The starting design is a nanobody, a single antibody domain with the binding loops CDR1, CDR2 and CDR3, and the model finds no definite way for it to sit on its target, a bacterial hydrogenase nickel incorporation protein. All structures and effects on binding here are computed, and none has been tested by experiment.

Target sequence: MHEASLMDSLMFAINQSARAHGAKRVKWVRVRIGAHCHLSAAHLQHHYDEAAAGTVAEGAQLEIIQDDNETSPHADIVVLDSLEIETD

Starting nanobody: EVQLVESGGGLVQAGGSLGLSCSASGLSVGIYVNGWYRQAPGKQREFVARIGWFESTKYADTVKGRFTISRDNAKNTVYLQMNSLKPEDTAVYYCSSLNVILEEYWGQGTLVTVSS

Computed backbone of the complex, before any changes:
């Protein structure tokens, strides 16, 4: 039920990074889902497409890594791993 | 500017209870992973509790069943309710906020002293 909060967090970080680097748009985004997040890649993809519409991240290719390491200190979080931007 | 300010620390007798608060500004606690850590004199900072985007909580084994983390997005505040306190819980308690790019923000800490 808290996917909206996650999308807000991701969009905030993506937009902040894009603005900091003068991006015209975002081409590619890599997201890592921790082992205990109980969030499917398909579910994340769907919400991402909705949240990104109308932003510099619209149409960006989303790579989703489902991290299976249950002992990671980050097993219960989602990480914006990297992104690729397009400039002028 | 992001600021996290802990409050509610103090002296308490063993077996007692104490509630800590972490007031945030410059960020919205509801879109961060929020945590509590503690550091006793001469020891490394250790994890106490964390609350994530999915309202999932995680606790150190040493506090499980006694401590409860929560947050109030309307007040932009994270809480740690500490029950059945032991002298071993004596430490400076720090709140933290972690974003999706693993940037961490920390408060300055609040001292909790548990007397026997």
């Amino acid at each position: 039920m808290h996917e909206a909060s996650l999308m807000d967090s991701l969009m905030f970080a993506i937009n902040q990074s894009a603005r900091a680097h003068g991006a015209k748009r975002v081409k590619w985004v890599r997201v890592r889902i921790g082992a205990h997040c109980h969030l499917s890649a398909a579910h994340l993809q769907h919400h991402y497409d909705e949240a990104a519409a109308g932003t510099v991240a619209e149409g960006a290719q989303l790579e989703i890594i489902q991290d299976d390491n249950e002992t990671s200190p980050h097993a219960d979080i989602v990480v914006l791993d990297s992104l690729e931007i397009e400039t002028d | 500017e992001v600021q996290l300010v802990e409050s509610g620390g103090g002296l308490v007798q063993a077996g007692g209870s104490l509630g800590l608060s972490c007031s945030a500004s410059g960020l919205s606690v509801g879109i961060y992973v929020n945590g509590w850590y503690r550091q006793a004199p001469g020891k490394q900072r250790e994890f106490v509790a964390r609350i994530g985007w999915f309202e999932s909580t995680k606790y150190a084994d040493t506090v499980k069943g006694r401590f409860t983390i929560s947050r109030d997005n309307a007040k932009n505040t994270v809480y740690l309710q500490m029950n059945s306190l032991k002298p071993e819980d004596t430490a400076v308690y720090y709140c933290s906020s972690l974003n999706v790019i693993l940037e961490e923000y920390w408060g300055q800490g609040t001292l909790v002293t548990v007397s026997s």

Positions are counted sequentially along each chain, with no antibody numbering scheme. Every substitution is in the nanobody, and each round is compared with the best design so far.

What happens when G30R replaces a glycine in CDR1 with arginine?

Prediction: The design ranks far higher and becomes the best so far. The nanobody now has a defined pose, in which R30 forms a hydrogen bond to S5 and a salt bridge with D8, both on a target helix. Glycine has no side chain to offer either partner, so the long, positively charged arginine probably supplies an anchor.

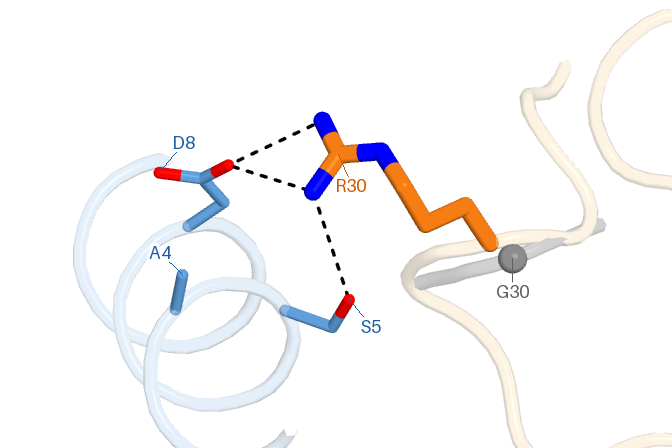
G30R near target A4, S5 and D8, with the old side chain gray, the new one orange and the target's residues blue. Throughout, dashed lines are the polar contacts of just the one model drawn; the text follows the consensus of the predictions, so the two can differ.

Does I101L, which moves a side-chain branch in CDR3, make a difference?

Prediction: Predicted binding is essentially unchanged. Isoleucine lies against target L80, and leucine keeps that contact while also reaching target A13. The two are similar in size and oiliness, and the extra contact brings no clear benefit. I101 stays.

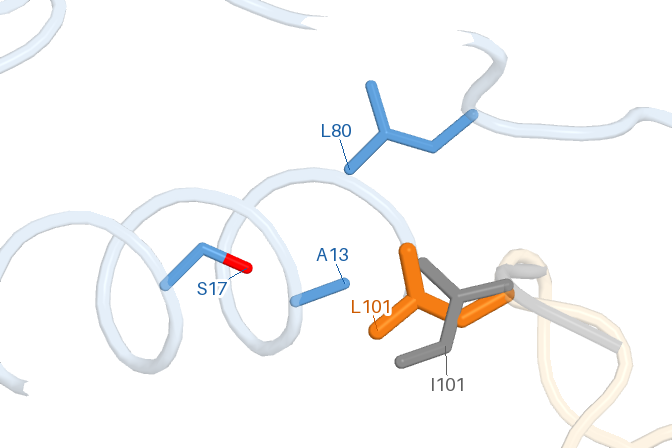
I101L with target A13, S17 and L80.

How does the design fare with F54V in CDR2?

Prediction: It is predicted to bind far worse. The phenylalanine rests against target H2, E3, L6 and L39, where the start of the helix meets nearby loops. With valine, the model cannot place the nanobody reliably. Valine is also hydrophobic, but it is probably too short to span this patch.

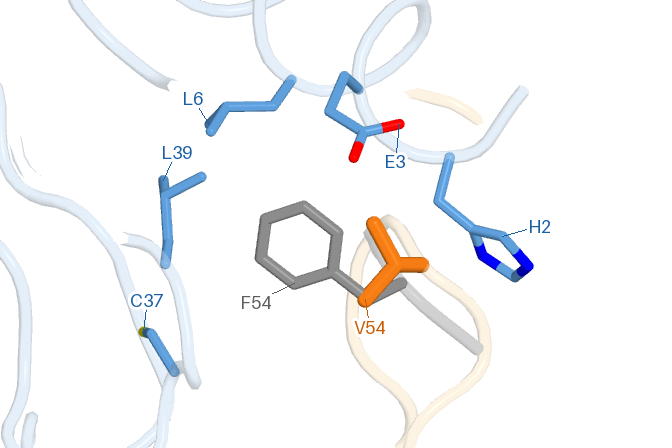
F54V laid onto the earlier design's pose, with target H2, E3, L6, C37 and L39.

Next door in CDR2, what does W53M do?

Prediction: The modelled interaction gets much weaker. The tryptophan touches target S5, L6 and S9 on the helix as well as I77 and V78, where a loop runs into a strand. The methionine variant has no dependable pose, which suggests that a slim, flexible chain cannot replace a broad, rigid ring between these two parts of the target.

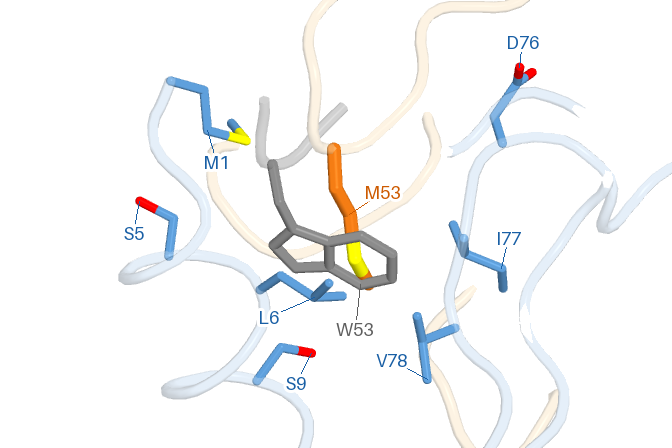
W53M with target S5, L6, S9, I77 and V78.

What follows from placing arginine in CDR3 with V100R?

Prediction: The design ranks far lower, and its placement becomes uncertain. V100 nestles against target S9, L10 and L80, and its backbone forms a hydrogen bond with the backbone of L80, on the target strand. A long, charged side chain probably fits poorly in this largely hydrophobic spot and may push the two backbones apart.

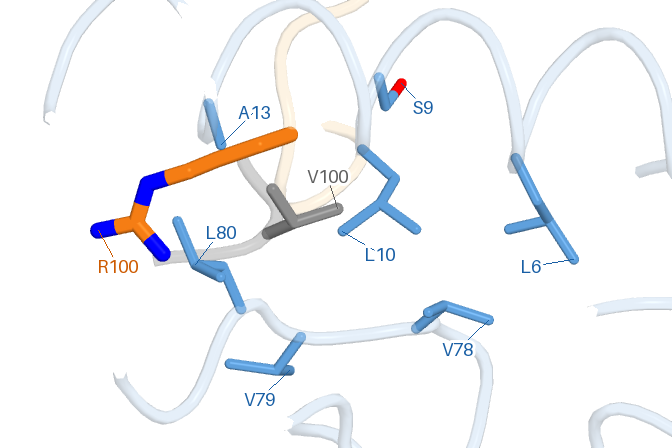
V100R with target S9, L10, A13 and L80.

What if R30E in CDR1 is combined with L102M in CDR3?

Prediction: By the model, this variant is much less likely to bind. It has no settled pose to replace the one in which R30 holds target S5 and D8 and L102 leans on target H74 and V79. Glutamate would be expected to repel D8, while methionine changes the shape of a nonpolar contact. Either substitution could be responsible, or both.

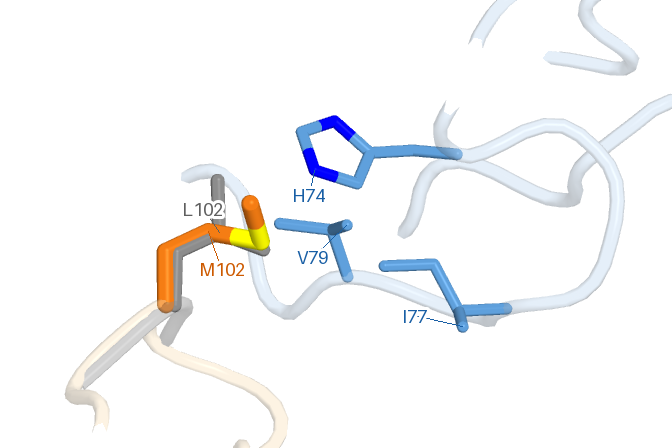
L102M, one of this round's substitutions, with target H74, I77 and V79.

With R30 left in place, what is the effect of L102T?

Prediction: Predicted binding is greatly reduced. This single substitution is enough to leave the model unsure where the nanobody sits. Threonine is shorter and more polar than leucine, so it probably cannot cover target H74 and V79 in the same way.

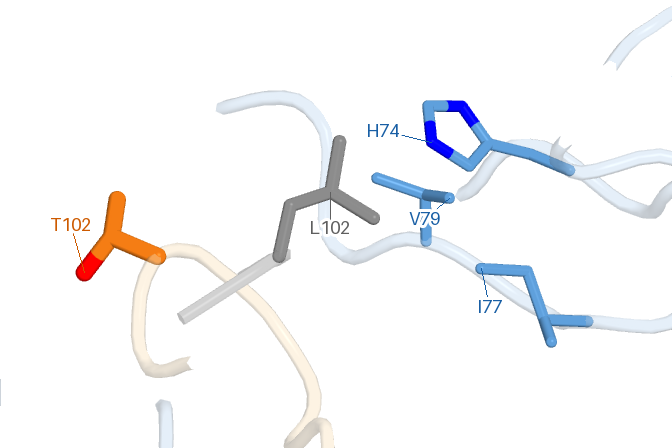
L102T laid onto the earlier design's pose, with target H74, I77 and V79.

How do I31L in CDR1 and I101T in CDR3 perform together?

Prediction: The pair ranks higher, and both substitutions are carried forward. Position 31 keeps its backbone hydrogen bond to target S9, while its side chain shifts from target S9 and F12 toward D8. T101 touches target L80 just as isoleucine did, so that contact evidently tolerates a smaller, more polar residue. The contacts do not clearly explain the gain, and neither substitution can be credited alone.

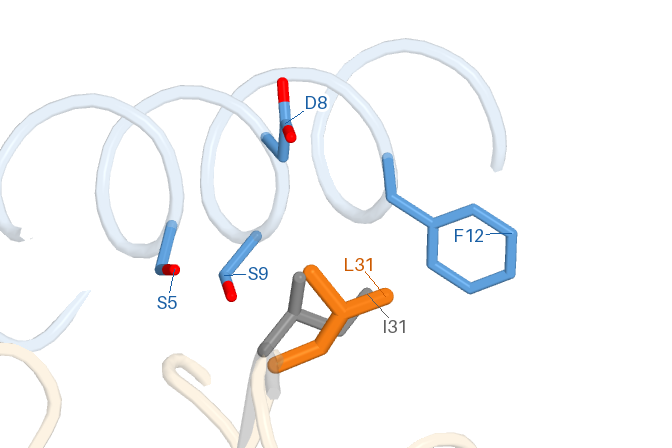
I31L, one of this round's substitutions, with target S5, D8, S9 and F12.

Starting from that design, what comes of F54G in CDR2 with L98F in CDR3?

Prediction: The variant is predicted to bind much worse, and no clear pose emerges. Glycine removes the ring that covers target H2, E3 and L6, while phenylalanine adds bulk where L98 meets target I77. Losing the ring is a plausible cause given the F54V result, but crowding at position 98 may also contribute.

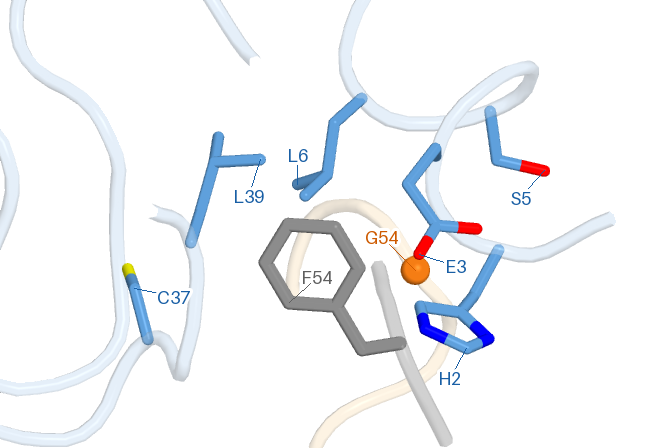
F54G, one of this round's substitutions, with target H2, E3, L6 and L39.

And if L98F is paired instead with V100T, also in CDR3?

Prediction: The modelled interaction becomes far weaker, with no reliable placement. Threonine has nearly the shape of valine, but it brings a hydroxyl to the spot beside target L10 and L80, where it may lack a hydrogen-bond partner. The larger F98 may also disturb the contact with target I77. Since L98F is not tried alone, the two effects cannot be separated.

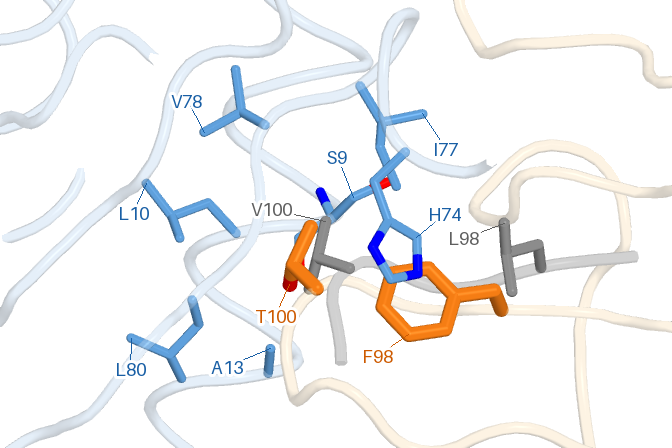
V100T and L98F with target S9, L10, I77 and L80.

What does proline do to CDR3 in L102P?

Prediction: The design ranks far lower. Leucine's contacts with target H74 and V79 are lost along with any well-defined pose. Proline has less reach, and its ring restricts the backbone, which could reshape the loop close to where V100 pairs with the target strand.

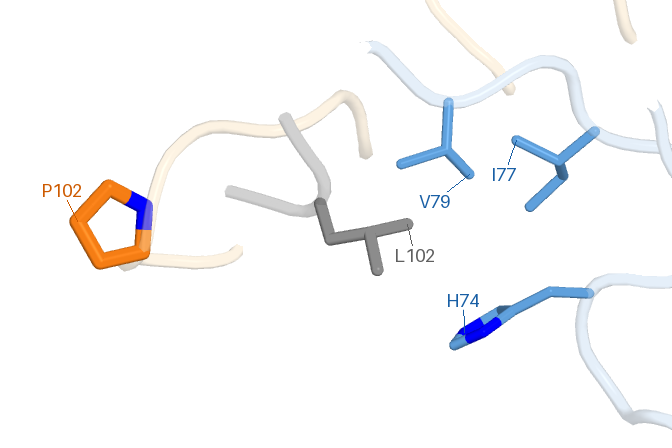
L102P laid onto the earlier design's pose, with target H74, I77 and V79.

What is the result of R30Q, a neutral polar residue in CDR1?

Prediction: Binding becomes much less likely, by the model, and the pose is left unresolved. Glutamine could in principle form a hydrogen bond to target S5, but it is shorter than arginine and cannot make a salt bridge with target D8. This single substitution suggests that polarity is not enough here and that charge, reach or both matter.

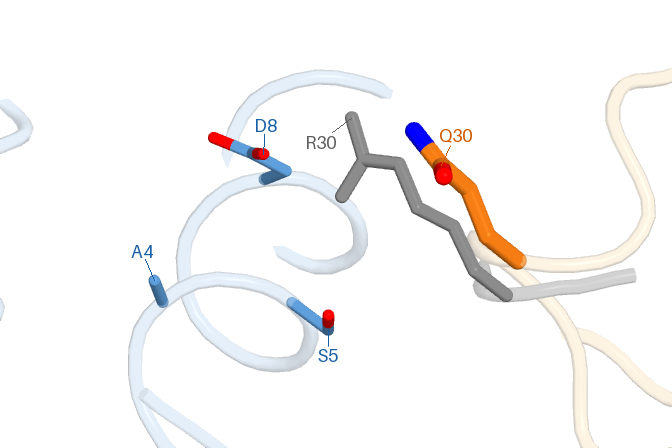
R30Q with target A4, S5 and D8.

How does CDR2 respond to F54R?

Prediction: Predicted binding drops sharply. Arginine is large and might seem a match for the negative charge of target E3, yet the model finds no convincing pose. Phenylalanine also lies against target H2 and L6, and a flat, nonpolar face probably suits this patch better than a flexible, charged chain.

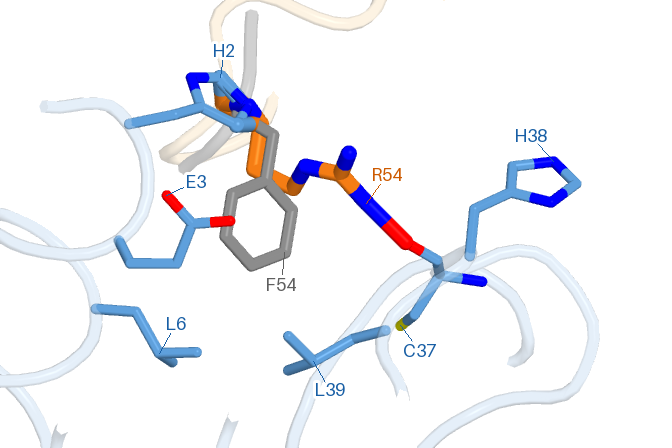
F54R with target H2, E3, L6 and L39.

What happens when R30G and L31I return CDR1 to its starting sequence?

Prediction: The variant ranks far lower. I31 keeps the backbone hydrogen bond to target S9 and again touches S9 and F12, but G30 only grazes target S5 and the salt bridge with D8 is gone. Losing arginine is the likelier main cause, since G30R alone brings a large gain when I31 is present, although L31I may add to the drop.

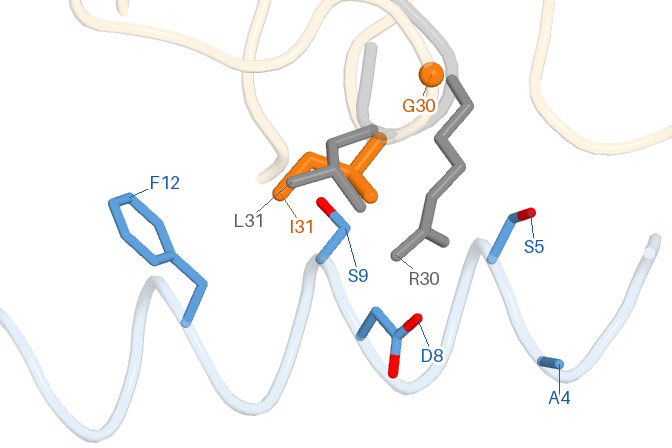
R30G and L31I with target S5, D8, S9 and F12.

What about an aromatic ring in CDR3, through L102Y?

Prediction: The design is predicted to bind far worse, and it has no consistent pose. Tyrosine is bulkier and more rigid than leucine and ends in a hydroxyl. Together with the threonine and proline results, this suggests that the surface at target H74 and V79 calls for a nonpolar side chain close to leucine in size and shape.

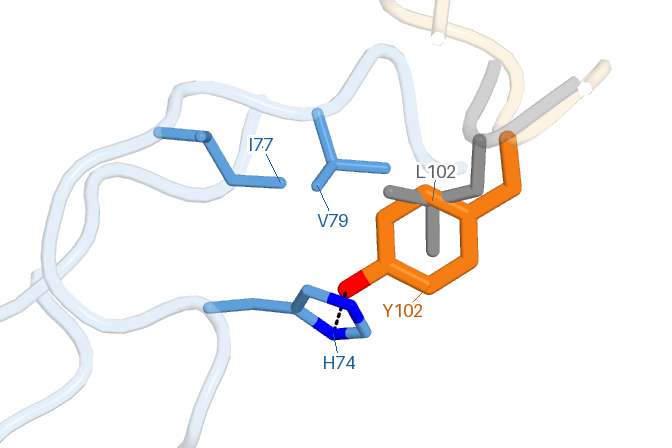
L102Y with target H74, I77 and V79.

What does G52N, which gives a CDR2 glycine a small polar side chain, change?

Prediction: The modelled interaction gets much stronger, and the substitution is kept. G52 makes no consistent contact with the target, whereas N52 forms a hydrogen bond to the backbone of D76, in a target loop. Elsewhere, R30 now also lies against target S5, and F54 reaches target C37. Asparagine appears to add an anchor and may help the neighboring residues settle into place.

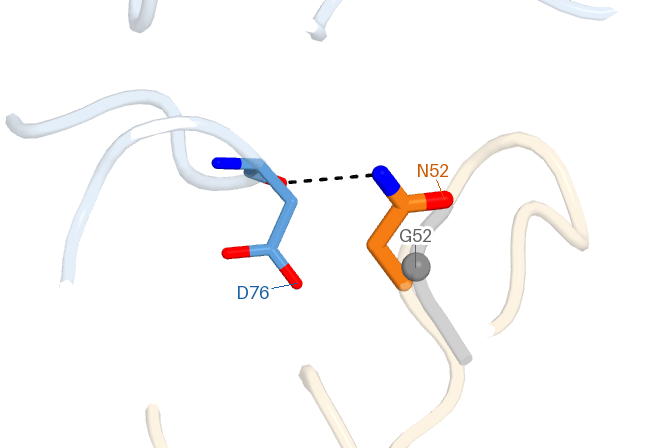
G52N with target D76.

The best design overall carries G30R, I31L, G52N and I101T. It ranks far higher than the starting nanobody, and the model is confident about its interface.

Final nanobody: EVQLVESGGGLVQAGGSLGLSCSASGLSVRLYVNGWYRQAPGKQREFVARINWFESTKYADTVKGRFTISRDNAKNTVYLQMNSLKPEDTAVYYCSSLNVTLEEYWGQGTLVTVSS

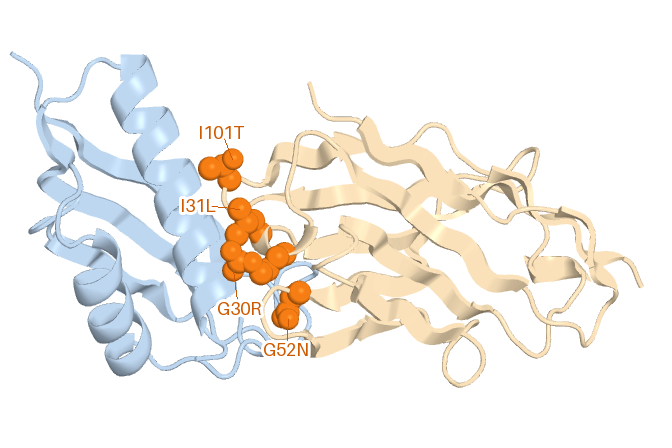
The whole final complex, with the target pale blue, the nanobody pale orange and the side chains that differ from the start as orange spheres.

For this target, the predictions favor a hydrophobic center with polar anchors on either side. The center needs broad aromatic rings in CDR2: the binder's W53 against target S5, L6, I77 and V78, and its F54 against target E3, L6 and C37. In CDR3, the preference is for a compact, nonpolar V100, whose backbone pairs with target L80, and for L102 over target H74 and V79. The binder's V33 adds a contact with target I77.

On the helix side, the favored anchor is arginine at binder position 30, engaging target S5 and D8, supported by the backbone hydrogen bond from L31 to target S9. On the loop side, N52 bonds to the backbone of target D76. The binder's R50, which no round varies, forms a salt bridge with D76 and a hydrogen bond to the backbone of target P73. Binder position 101 is more forgiving, with isoleucine, leucine and threonine all able to touch target L80.

The predictions argue against giving up the arginine at binder position 30, replacing the rings at 53 and 54 with smaller side chains, putting arginine at 54 or 100, and exchanging L102 for threonine, proline or tyrosine. R30E, F54G, L98F, V100T and L102M appear only in pairs that rank far lower, so they call for caution even though their individual effects are unknown.